# Shaping a nanobody against Darcynin

The target was Darcynin from Pseudomonadota, possibly a single domain of it: MNTAPETVTLFMLVKANRSWLDASADERQRNIATHLAPLLTQYEGALRLRYFDTEFYSARISDIWIWEAANHAVWQGFTEALRDTPFWNDFFEIKEILQGVEAQHL

The starting nanobody, numbered sequentially along its chain, was: QVQLVESGGGLVQAGGSLRLSCAASESLSSFSNMGWFRQAPGPEREFVATINLNFNLLYYRNSVKGRFTISRDNAKNTVYLQMNNMKPEDTAVYYCAATRWFAVKLAGPWEYWGQGTQVTVSS

The two are predicted to dock like this:
């Protein structure tokens, strides 16, 4: 009956744009509070984020956002909402979104 | 194993100041968020101040804005809470917490906690 739900792990490879790099701390905080925080609250328990700064390792990819979503429907709903925010098209250029599952017994 | 060690608590007169320190056993760059929470008689544990280390975003409980300041020293793997103009209602056990997950709320899945340090403000 209770098979563990297959969580999905999404690796969002992005490049920060000048609009984000030049933003003040207050402007970044306001945009996070206005656009990102409500979505993370809406999906609390079903979606979480780890953020990696990669600018010292790649000129093409400045950051990797690793999302863990409870299922594909959560990911689809989240990304549909995220696309309406400045985080999708203004602050960052999304270079690639990779999906993976945690490796079992290497 | 992540360890967080608080220090700097103690007894202070109303209107006085204390600075709390939270030394982490690893680089602060390994965490996304750190912060200070407190537990007083009656209310549940409440957030005091948090910092998102990825973007230097600071959050404060309304009752401490203008009086408390959270800061960090990456070289010492330490986060501070400077508490000024202290009031008797600030009396509590103060806890340092950290998480590797991006947190945008007061209550998140905070993964690592210190043992707490007592702060007492006499009237």

All structures and binding effects here were computed, and would need confirming by experiment.

## 1. L57N, F102L and V104L

With L57N in CDR2 and F102L and V104L in CDR3, the nanobody was predicted to bind far worse. Its L57 had rested against target Q29 and I32, F102 against target L36, L40 and L49, and V104 against target I32 and A37. The mutant could not be placed reliably. Disrupted hydrophobic packing was a likely cause, though no single swap could be blamed.

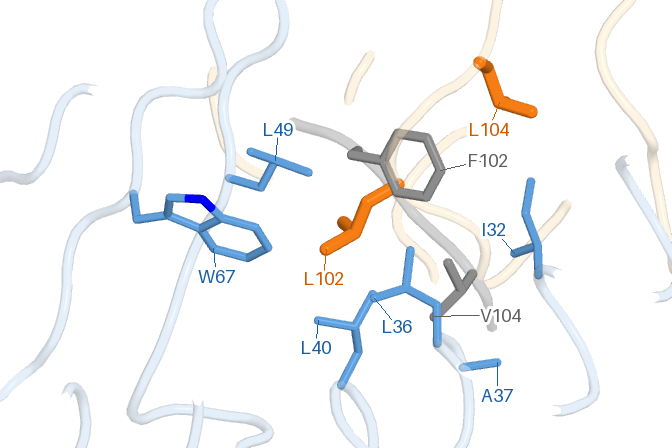
F102L and V104L, with old side chains in gray, new ones in orange and target residues, including I32, L36, L40 and L49, in blue. Throughout, dashed lines are the polar contacts of just the one model drawn; the text goes by what most predictions agree on, which may be fewer bonds.

## 2. K105E

Predicted affinity increased with the CDR3 swap K105E, and this mutant became the baseline, the design used for further swaps. Neither lysine nor glutamate touched the target steadily, so no direct contact explained the gain. Elsewhere, binder L57, F102 and A107 picked up target A25, I32 and A37 respectively, while binder F55 and R100 lost their packing against target W20 and R50.

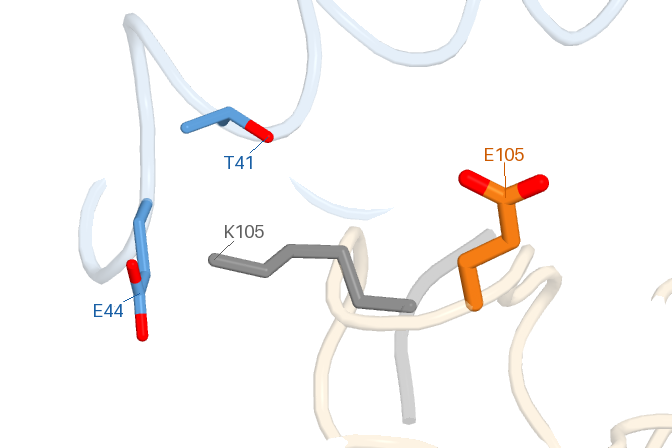
K105E, shown with target T41 and E44.

## 3. P109E

P109E, also in CDR3, made the modelled interaction stronger and was kept. Proline had leaned on target R48, whereas glutamate lay against target G45 in a shifted pose. Binder F55 moved from target Y51 to I32, and binder L57 reached target A33. Since the glutamate formed no salt bridge, the benefit may have come from releasing proline's constraint on the loop.

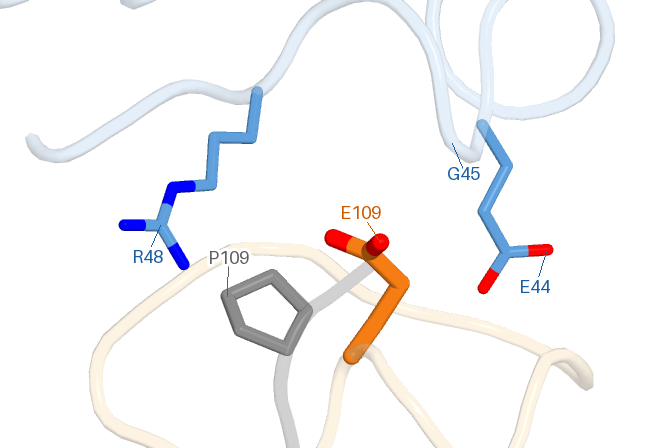
P109E near target E44, G45 and R48, with the old binder laid onto the new pose.

## 4. F55Y and R100P

Computed binding went down sharply when F55Y in CDR2 was paired with R100P in CDR3. Binder F55 had touched target I32, and binder R100 had lain against target R50 despite their shared positive charge. No dependable pose emerged for the mutant. Proline may have distorted CDR3, or the added hydroxyl may have suited its nonpolar surroundings poorly.

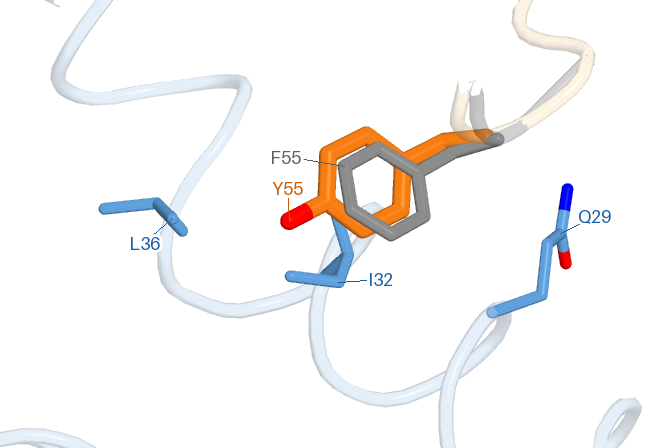
F55Y laid onto the earlier pose, beside target Q29, I32 and L36.

## 5. V104S

The CDR3 mutant V104S was predicted to bind worse, so valine stayed. Serine preserved the backbone hydrogen bond to target E44 and added hydrogen bonds to target T41 and E44. Polar groups must give up water to bond with each other, and these new bonds perhaps failed to repay that cost.

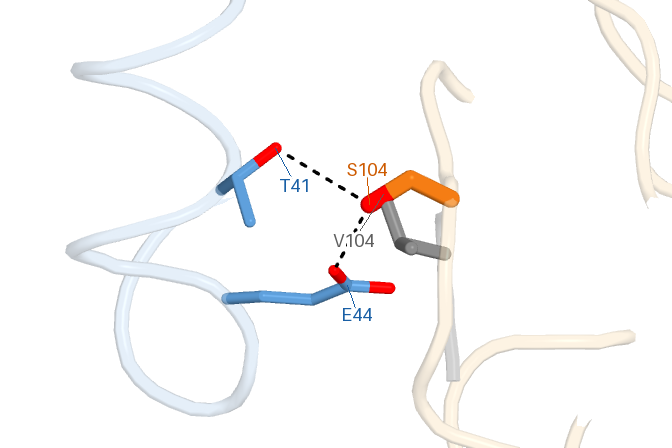
V104S beside target T41 and E44.

## 6. F55T, Y59N and L106W

Together, F55T and Y59N in CDR2 and L106W in CDR3 were predicted to destabilize the complex severely. In the baseline, F55 had met target I32, Y59 had grazed target A37 and T41, and L106 had held target E44 through packing and a backbone hydrogen bond. The mutant's placement was too uncertain to interpret. Losing two aromatic rings and crowding position 106 were both plausible causes.

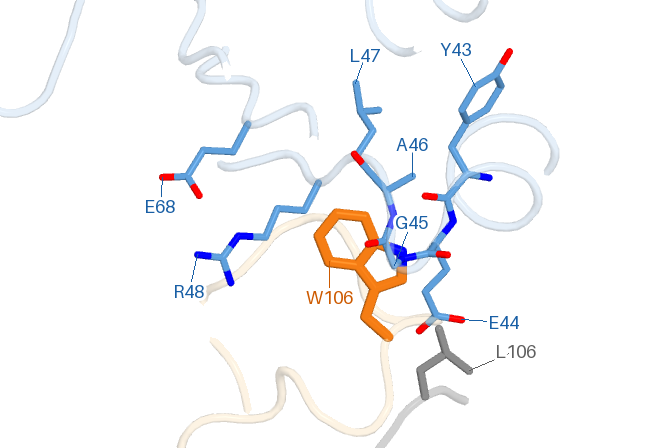
L106W laid onto the earlier pose, with target residues including Y43, E44, G45 and R48.

## 7. F102Y

F102Y in CDR3 left predicted affinity about the same and was not adopted. Phenylalanine had contacted target A37 and L40 and paired its backbone with target L49. In a shifted pose, tyrosine contacted target L40 and T41 and paired with the backbone of target G45 and L47. Binder F55 gained hydrophobic partners while binder W101 lost target L49, so gains and losses may have cancelled.

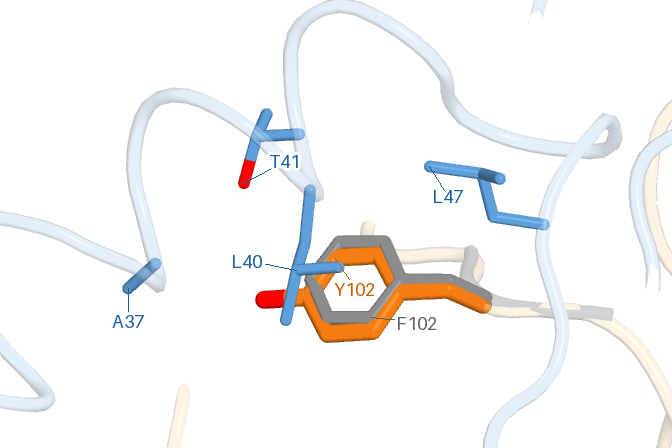
F102Y with target A37, L40, T41 and L47, the old binder laid onto the new pose.

## 8. L28I and F102Y

When the CDR1 swap L28I accompanied F102Y, computed binding went up, and both entered the baseline. This time tyrosine retained phenylalanine's packing against target L40 and its backbone bond with target L49, though not the contact with target A37. Binder residue 28 had no stable partner before or after. Because F102Y alone had been neutral, isoleucine seemed to help indirectly, perhaps by influencing how the loops sat.

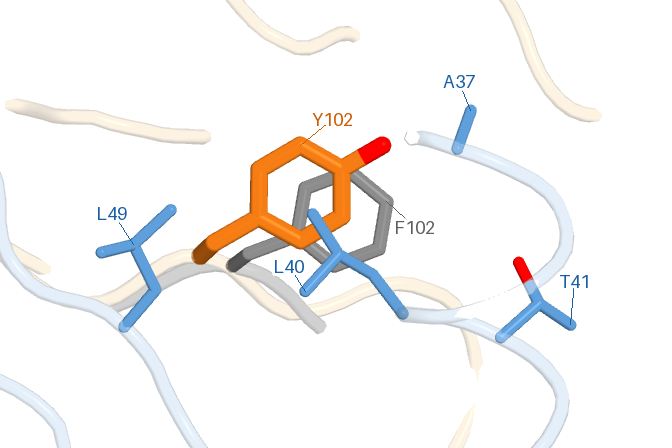
F102Y among target A37, L40, T41 and L49.

## 9. F55S

The modelled interaction got weaker with F55S in CDR2, and the swap was dropped. Serine still touched target I32, and its backbone made a hydrogen bond to target Q29. A small polar side chain buries much less nonpolar surface than a phenyl ring, which probably outweighed the new bond.

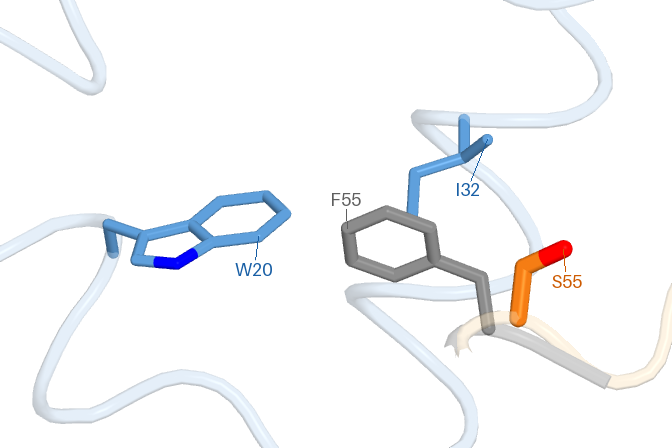
F55S near target W20 and I32.

## 10. W101S

Predicted affinity decreased steeply with the single CDR3 swap W101S. Tryptophan had spread across R48, L49, R50 and E68 on the target's strands, and with serine no trustworthy pose was found. A broad indole ring can cover the nonpolar stems of long charged side chains, and that cover appeared to anchor the interface.

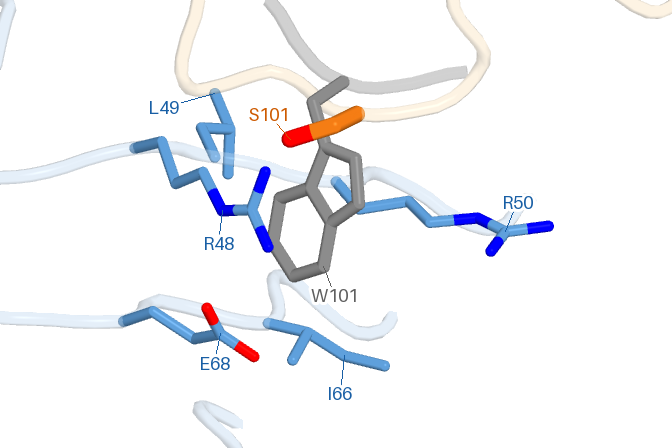
W101S laid onto the earlier pose, with target R48, L49, R50, I66 and E68.

## 11. N56L, R100N and L106H

A mutant carrying N56L in CDR2 with R100N and L106H in CDR3 was predicted to bind much worse. The contacts offered little explanation. Binder residue 56 kept its backbone bond to target Q29, and N100 still met target R50, now without the charge repulsion. Histidine at 106 preserved leucine's contacts with target E44 and even added a hydrogen bond to that residue's backbone.

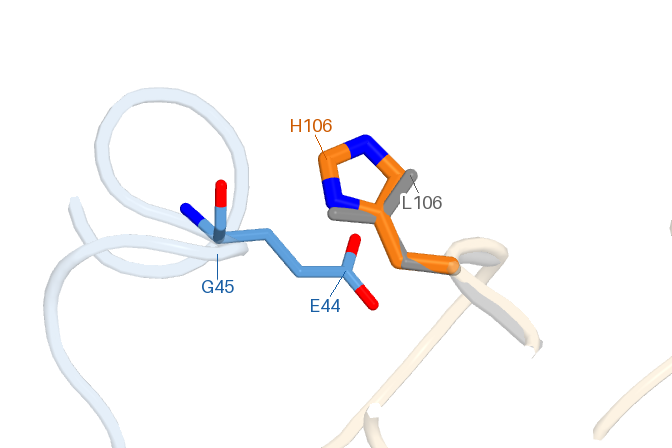
L106H beside target E44 and G45.

## 12. Y102F

Restoring phenylalanine in CDR3 with Y102F made computed binding go down, so tyrosine remained. Both rings lay against target L40, and both residues paired with the backbone of target L49, leaving the difference unexplained by contacts. The hydroxyl was favored alongside binder I28 although it had been neutral alongside L28, suggesting that its value depended on the rest of the nanobody.

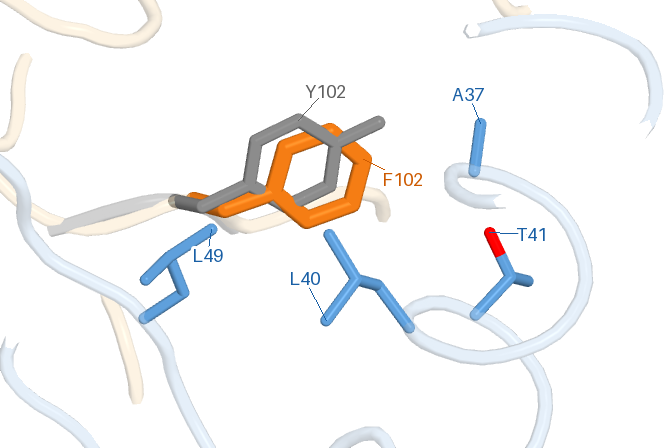
Y102F among target A37, L40, T41 and L49.

## 13. Y59M and L106S

Combining Y59M in CDR2 with L106S in CDR3 made the modelled interaction far weaker. Tyrosine had only brushed target A37 and T41, and methionine found no lasting partner. At 106, leucine's packing and backbone bond to target E44 dwindled to a glancing touch. That looked like the greater loss, but the two swaps were not tested separately.

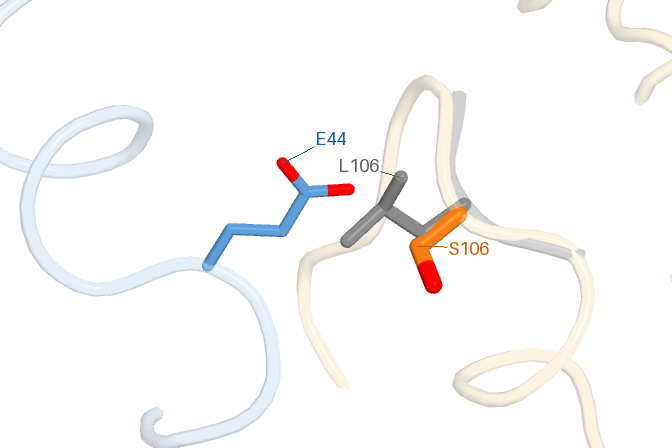
L106S and target E44, with the old binder laid onto the new pose.

## 14. L57Q

L57Q in CDR2 was predicted to destabilize the complex and was discarded. Leucine had sat against A33 on a target helix. Glutamine touched target I32 and A33 and bonded to the backbone of target Q29. As with V104S, extra hydrogen bonding brought no benefit, possibly because this nonpolar patch was a poor home for an amide.

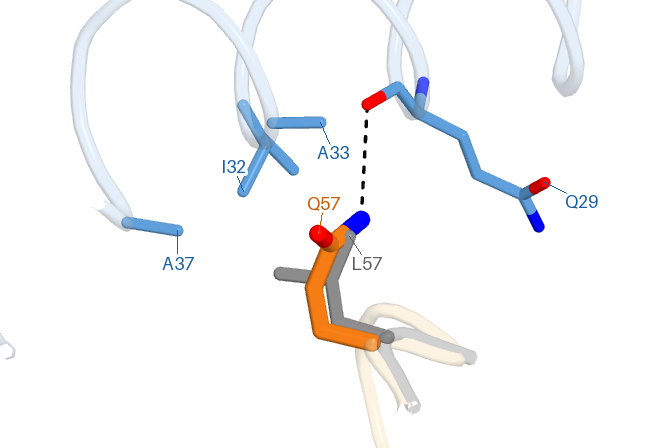
L57Q with target Q29, I32, A33 and A37.

## 15. N56L

On its own, N56L in CDR2 left computed binding essentially unchanged, and the baseline kept asparagine. Both residues bonded to target Q29 through their backbone, which may be why the side chain mattered little. The large loss in mutant 11 therefore pointed toward R100N, L106H or an effect of the combination.

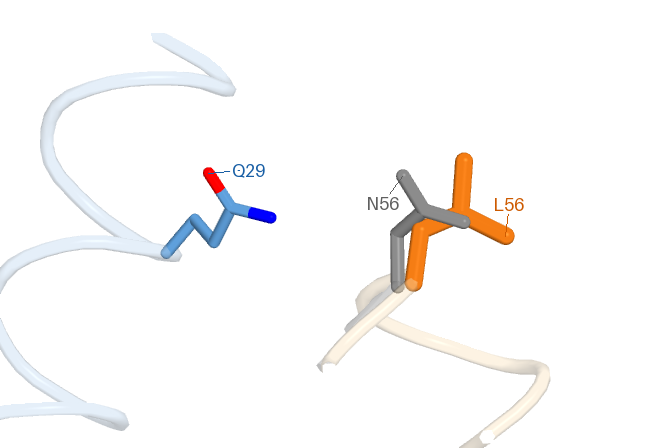
N56L next to target Q29.

## 16. L53F, A107T and W110Y

The nanobody was predicted to bind about equally well with L53F in CDR2 plus A107T and W110Y in CDR3, and the baseline stood. None of these positions engaged the target consistently, before or after. Binder F55 gained target L36, L49 and W65 while binder L57 lost target A33, a rearrangement with no net advantage.

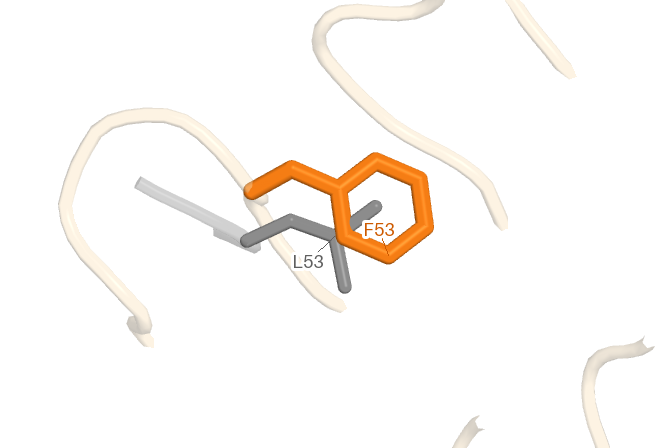
L53F, with no target residue close enough to be drawn.

## 17. S32A, N33T and L53F

Joining L53F to the CDR1 swaps S32A and N33T was predicted to stabilize the complex, and all three were carried forward. Neither the old nor the new residues made steady target contacts. Binder F55 again gained target L36, L49 and W65, but it had done so in mutant 16 too, so that packing alone could not explain the gain. The swaps may have supported the binding loops from behind.

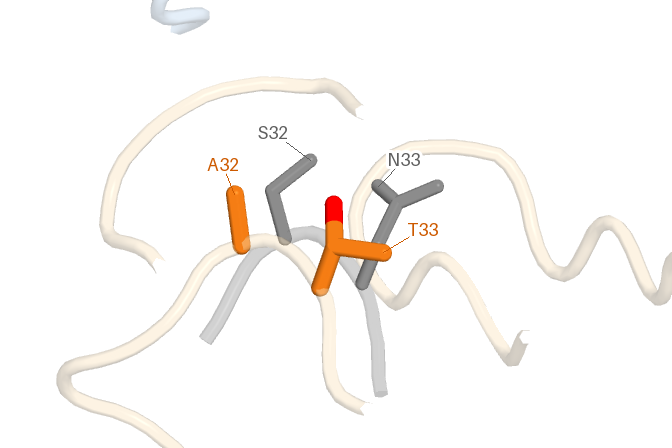
S32A and N33T, with no target residue near enough to appear.

## 18. F55R, N56E and E109Y

Predicted affinity decreased greatly with F55R and N56E in CDR2 and E109Y in CDR3. Binder F55 had nestled among target I32, L36, L49, Y51 and W65. In a shifted pose, arginine instead formed salt bridges with target D53, E55 and D63. Binder residue 56 lost its bond to target Q29, residue 109 stayed peripheral, and V104 let go of target E44. The salt bridges apparently could not make up for these losses.

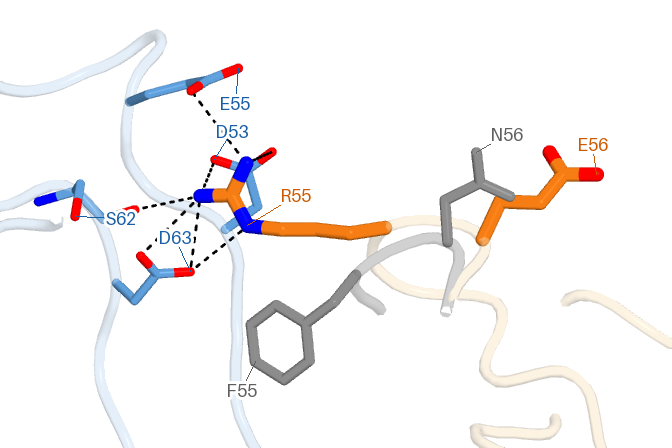
F55R and N56E with target D53, E55, S62 and D63, the old binder laid onto the new pose.

## What the predictions favored

Mutant 17 was the best design overall and was predicted to bind far better than the start. It carried L28I, S32A, N33T, L53F, F102Y, K105E and P109E: QVQLVESGGGLVQAGGSLRLSCAASESISSFATMGWFRQAPGPEREFVATINFNFNLLYYRNSVKGRFTISRDNAKNTVYLQMNNMKPEDTAVYYCAATRWYAVELAGEWEYWGQGTQVTVSS

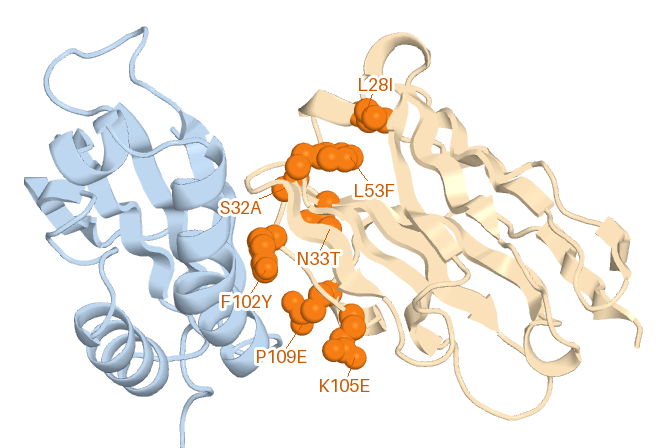
The final complex, with the target in pale blue, the binder in pale orange and side chains that differ from the start as orange spheres.

The predictions favored an aromatic core on the binder: phenylalanine at 55 in the hydrophobic patch around target I32, L36 and W65, tryptophan at 101 across target R48 to R50 and E68, and tyrosine at 102 against target L40, its backbone paired with target L49. Around that core they preferred aliphatic side chains, with binder L57 on the target helix and binder V104 and L106 against target E44. Backbone hydrogen bonds tied CDR2 to target Q29 and CDR3 to target E44.

Several retained swaps lay at positions without steady target contact, so the supporting residues were worth varying. The changes to avoid were shrinking binder F55 or W101 to serine and making L57 or V104 polar, even when that added hydrogen bonds. Every mutant that altered binder R100 or L106 was also predicted to bind far worse, although those swaps always came with others.